Researcher: The target is Helicobacter phosphoribosylformylglycinamidine synthase subunit PurS: MQVKAIVSLKDGVLDPQAKAIYHALHSCGFSMLKDIKLAREITLELDTDDEATALRIVDEMCKELLANLVIEDYRVQRP

The starting antibody Fv, numbered sequentially along each chain, is: VH: QVQLQESGPGLVKPSETLSLTCTVSGGPILSSDYDLGWIRQPPGKGLEWIGSIDYEEFAYYNPSLKSRVTISVDTSKNQFSLKMNSMTAADTAVYYCARLDEEPIDGTGTGYLLRPVYWGQGTLVTVSS VL: QSALTQPPSVSGAPGQRVAISCTGSSANSGSRIYVHWYQQLPRTAPKLLIYGNSNRPSGVPDRFSGSQSGTSASLVITGLQPEDEADYFCQSVKGGSGRLVFGTGTKVTVL

Modeller: Every structure and effect on binding discussed here comes from computation, not measurement.

Researcher: What happens with heavy-chain T110->R in CDR-H3 and light-chain K94->R in CDR-L3?

Modeller: The modelled interface improves, making this the working design. Heavy-chain 110 trades packing against target I71 for a salt bridge to E72, which may outweigh repulsion from nearby R40. Light-chain 94 still only grazes target D35. Neither change is tested alone.

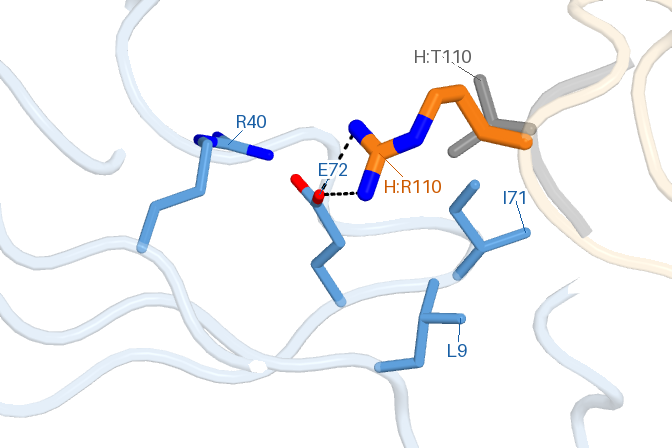
Heavy-chain T110->R, old side chain gray and new orange, with target R40, I71 and E72 in blue. Dashes in these pictures mark polar contacts in a single prediction; the text counts only contacts that most of the models share.

Researcher: And light-chain S92->T with S97->D, both in CDR-L3?

Modeller: The pair is predicted to be harmful. Light-chain 97 loses its hydrogen bonding to target D35 and puts a negative charge beside it, a plausible cause. Light-chain 92 stays peripheral.

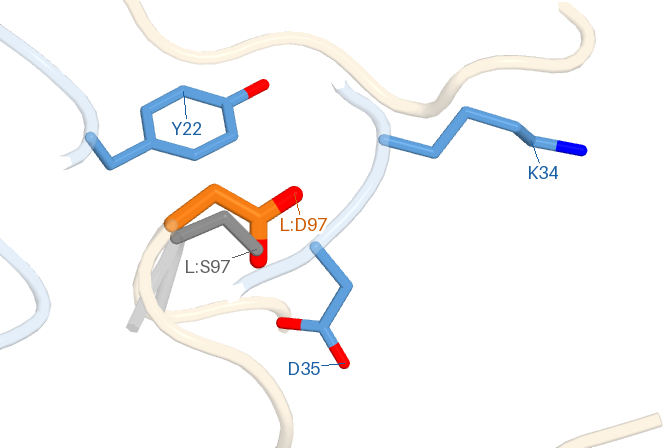
Light-chain S97->D with target Y22, K34 and D35.

Researcher: What about heavy-chain F58->V in CDR-H2 and I105->H in CDR-H3?

Modeller: The modelled interface deteriorates sharply. Phenylalanine covers Y22, H23 and H26 on a target helix, while valine reaches only H23. The new histidine keeps target I71 but exchanges V13 for V70. Reduced hydrophobic packing at either site could be responsible.

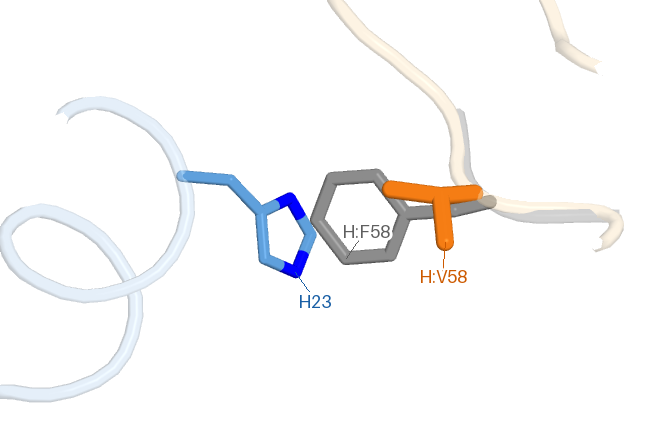
Heavy-chain F58->V with target H23, the old binder overlaid on the new pose.

Researcher: How about heavy-chain G111->D in CDR-H3 with light-chain S97->G?

Modeller: This is predicted to be very harmful, and no reliable pose emerges. Aspartate may fit poorly where glycine skims nonpolar target V13, L14, P16 and I71, and light-chain 97 loses the hydroxyl that bonds to target D35.

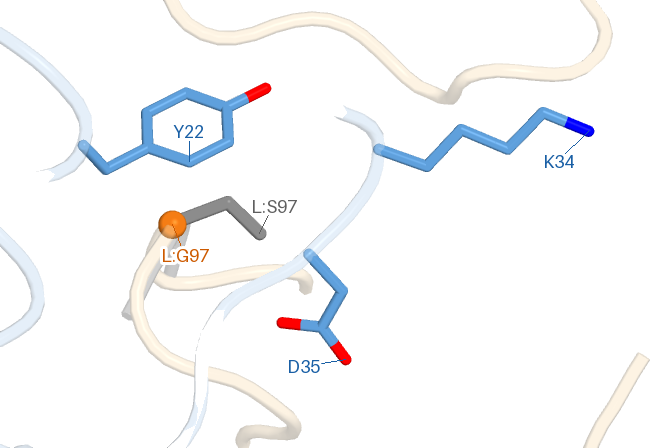
Light-chain S97->G with target Y22, K34 and D35.

Researcher: And heavy-chain R110->F with light-chain I33->V in CDR-L1?

Modeller: The modelled interface deteriorates. Phenylalanine gives up the salt bridge to target E72 for glancing nonpolar contacts, while the shorter valine draws back from target D11. Either loss could matter.

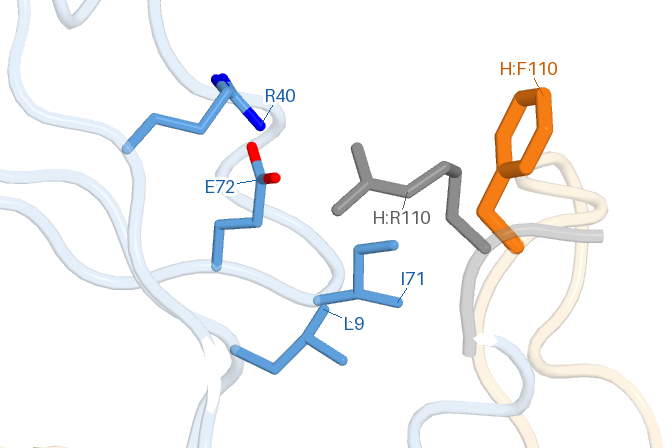
Heavy-chain R110->F with target R40, I71 and E72.

Researcher: What do heavy-chain E56->Y in CDR-H2 and light-chain G96->W in CDR-L3 do?

Modeller: They are predicted to be very harmful, leaving the binder's placement uncertain. Heavy-chain E56 only brushes target H23, but the backbone of light-chain G96 hydrogen-bonds to target D35 and I36, where tryptophan may not fit.

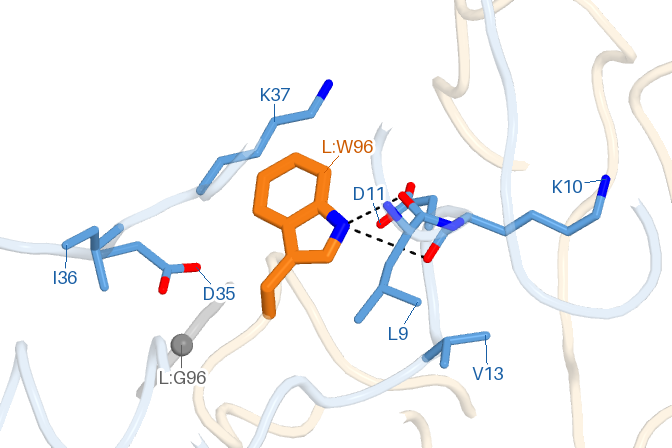
Light-chain G96->W with target D35, I36 and K37.

Researcher: What about heavy-chain T108->S in CDR-H3 and light-chain G95->S in CDR-L3?

Modeller: The modelled interface improves, and both join the working design. Light-chain 95 goes from faint contact to hydrogen bonds with the backbones of target D15 and I36, while light-chain R94 and S97 settle against target D35. Heavy-chain 108 remains marginal beside target N68 and I71. That suggests a better-seated CDR-L3, though the changes aren't separated.

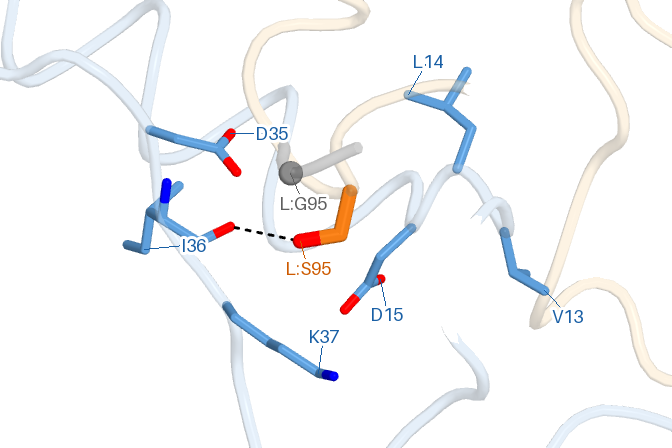
Light-chain G95->S with target D15, D35 and I36.

Researcher: And light-chain R94->F with S95->Y?

Modeller: These are predicted to be harmful. Phenylalanine rests on target D11 and tyrosine on D35 and K37, but arginine's salt bridge to D35 and serine's bonds to the target backbone disappear. Aromatic packing seems a poor substitute here.

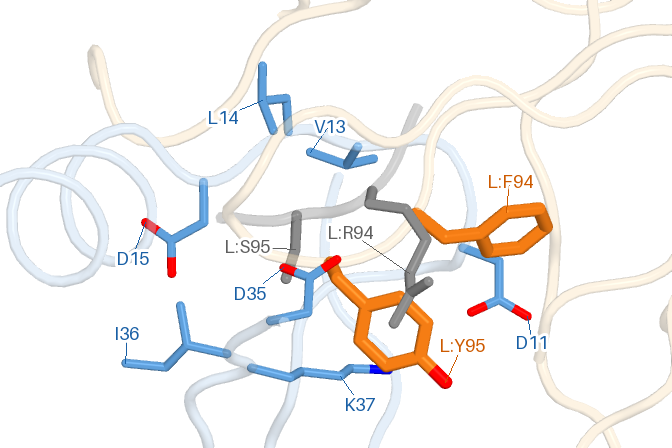
Light-chain R94->F and S95->Y with target D11, D15, D35 and K37.

Researcher: How do light-chain G30->N in CDR-L1 and V93->Y in CDR-L3 fare?

Modeller: The modelled interface deteriorates greatly. Light-chain 30 hardly engages target D73 either way. Tyrosine adds a backbone bond to target G12 and packing on L14, yet light-chain S95 loses its bonds to target D15 and I36. The larger ring may displace the loop.

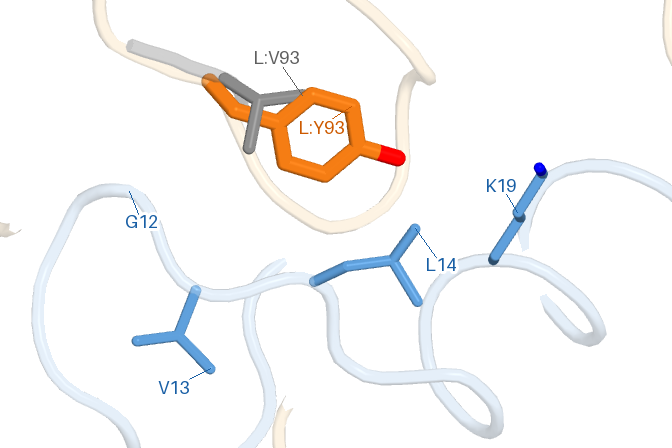
Light-chain V93->Y with target G12, V13 and L14.

Researcher: What about heavy-chain Y112->F in CDR-H3 and light-chain Y34->H in CDR-L1?

Modeller: Together they are predicted to be harmful, though the contacts don't show why. Phenylalanine keeps the backbone bond to target L14 and packing on P16, and histidine retains the contacts with target K10, D11, V13 and V70.

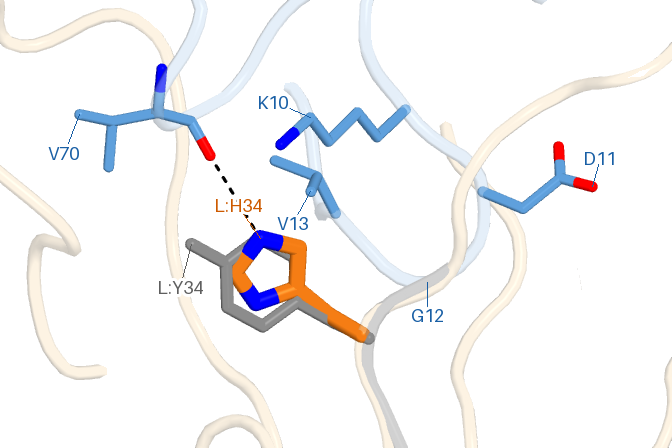
Light-chain Y34->H with target K10, D11, V13 and V70.

Researcher: And heavy-chain D54->N in CDR-H2 with G111->W?

Modeller: The modelled interface deteriorates severely, with no trustworthy pose. Heavy-chain D54 only skirts target K19. Since designs with aspartate or tryptophan at heavy-chain 111 both lose a clear pose, glycine's size or flexibility may matter, although each carries another change.

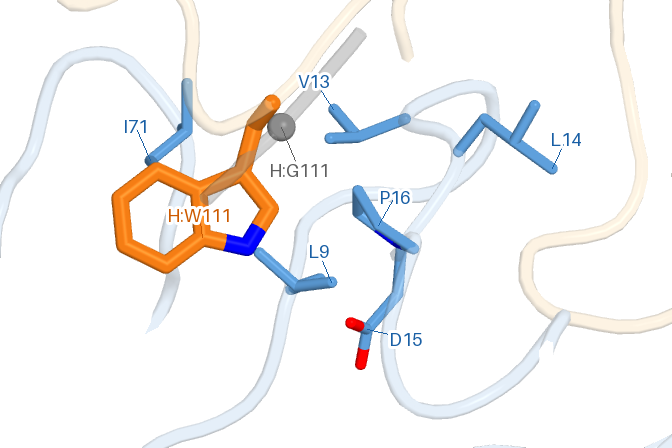
Heavy-chain G111->W with target V13, L14, P16 and I71.

Researcher: What follows from heavy-chain Y60->L in CDR-H2 and D106->A in CDR-H3?

Modeller: They are predicted to be very harmful. Leucine keeps target Y22 but no longer reaches K19, and alanine cannot make aspartate's hydrogen bond to target N68. The salt bridge from heavy-chain E102 to target K19 also goes, so the damage may be distributed.

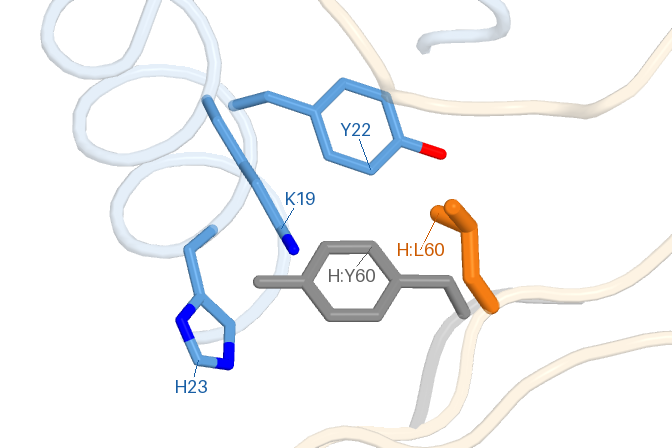
Heavy-chain Y60->L with target K19, Y22 and H23.

Researcher: How about heavy-chain E102->L and R115->I in CDR-H3, plus light-chain R32->S in CDR-L1?

Modeller: The combination is predicted to be helpful and enters the working design. Serine keeps the backbone bonds to target D11 and D73, replaces a salt bridge to D73 with a hydrogen bond, and removes positive charge beside target K10. Heavy-chain 102 loses its salt bridge to target K19, and heavy-chain 115 has no lasting contact either way. These contacts don't readily explain the gain.

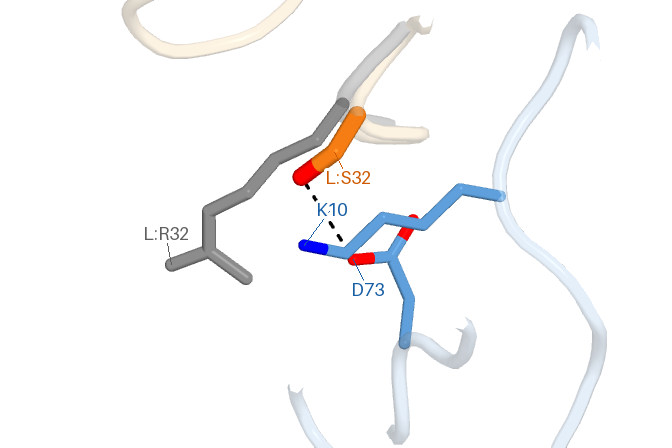
Light-chain R32->S with target K10 and D73.

Researcher: And heavy-chain Y60->W, with L102->I and L113->T in CDR-H3?

Modeller: The modelled interface deteriorates markedly. Tyrosine lies against target K19 and Y22, whereas tryptophan scarcely meets K19, suggesting a poor fit. The other changed residues make little contact before or after. Elsewhere, light-chain I33 and Y34 lose contacts with target D11, K10 and V70.

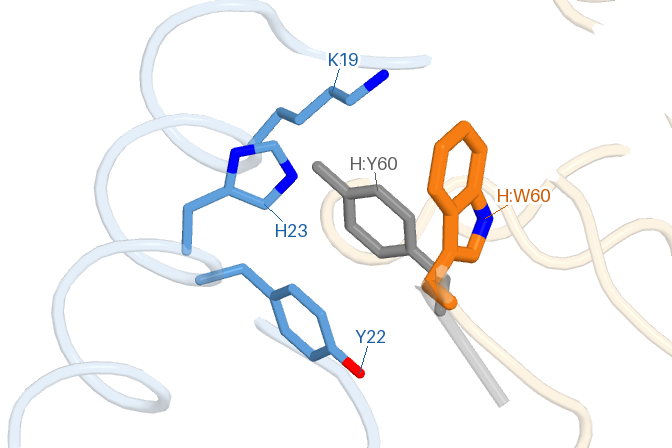
Heavy-chain Y60->W with target K19, Y22 and H23.

Researcher: What about light-chain S32->L and R94->Y?

Modeller: That pair is predicted to be harmful. Leucine sits against target D73 without serine's side-chain hydrogen bond, probably a poorer partner for a carboxylate. Light-chain 94 stays against target D35.

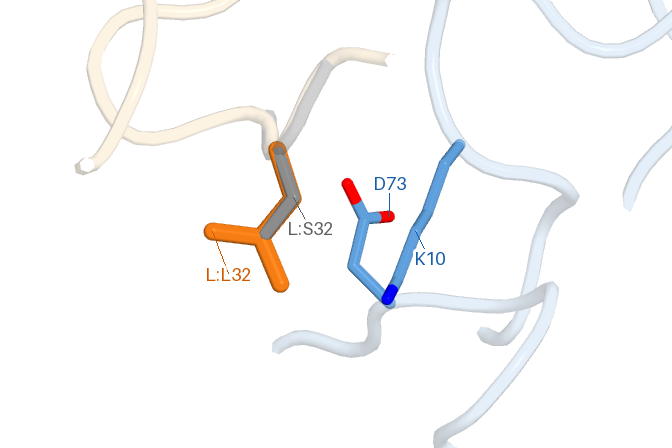
Light-chain S32->L with target K10 and D73.

Researcher: And heavy-chain D54->E with light-chain Y34->Q?

Modeller: The modelled interface deteriorates. Heavy-chain 54 stays peripheral, while glutamine loses tyrosine's packing on target K10 and its hydrogen bond to the V70 backbone. The missing ring and hydroxyl are the likelier cause.

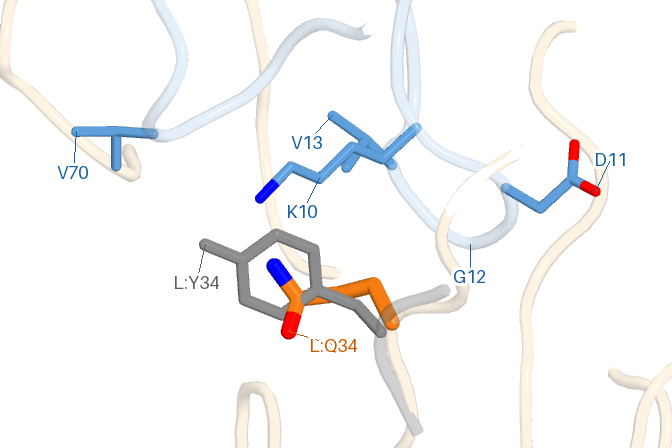
Light-chain Y34->Q with target K10, V13 and V70.

Researcher: Which design is best overall?

Modeller: The one carrying heavy-chain E102->L, T108->S, T110->R and R115->I with light-chain R32->S, K94->R and G95->S. Its modelled interface is confident and greatly improved over the start: VH: QVQLQESGPGLVKPSETLSLTCTVSGGPILSSDYDLGWIRQPPGKGLEWIGSIDYEEFAYYNPSLKSRVTISVDTSKNQFSLKMNSMTAADTAVYYCARLDLEPIDGSGRGYLLIPVYWGQGTLVTVSS VL: QSALTQPPSVSGAPGQRVAISCTGSSANSGSSIYVHWYQQLPRTAPKLLIYGNSNRPSGVPDRFSGSQSGTSASLVITGLQPEDEADYFCQSVRSGSGRLVFGTGTKVTVL

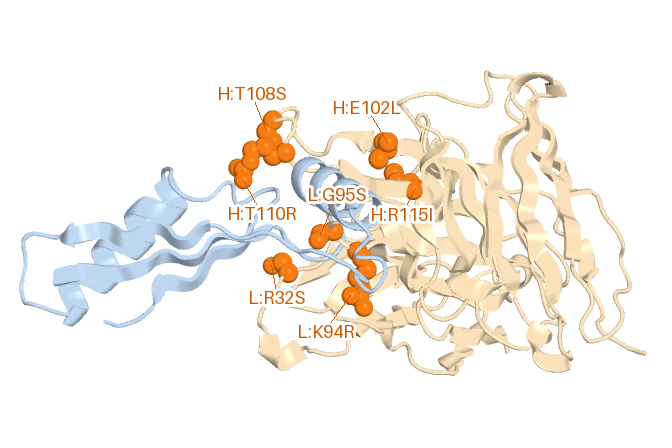
The final complex, target pale blue and binder pale orange, with changed side chains as orange spheres.

Researcher: So what does this target want from a binder?

Modeller: Changes come in groups, so individual preferences are inferred. The predictions favor heavy-chain F58 and Y60 as aromatic cover for the target helix from K19 to H26, with acidic heavy-chain D35 pairing with target K19. In CDR-H3 they favor hydrophobic I105 against target V13 and I71, D106 hydrogen-bonding to target N68, and positive R110 beside target E72.

They also favor backbone pairing from heavy-chain Y112 and light-chain Y34 and V93 to the target loop from D11 to L14, with that light-chain tyrosine also reaching target V70. Small polar side chains suit light-chain 32 by target D73, and light-chain 95 and 97 by target D35 and I36.

The predictions argue against replacing heavy-chain G111 or light-chain G96, swapping heavy-chain Y60 for leucine or tryptophan, crowding CDR-L3 with aromatic rings, or placing negative charge beside target D35.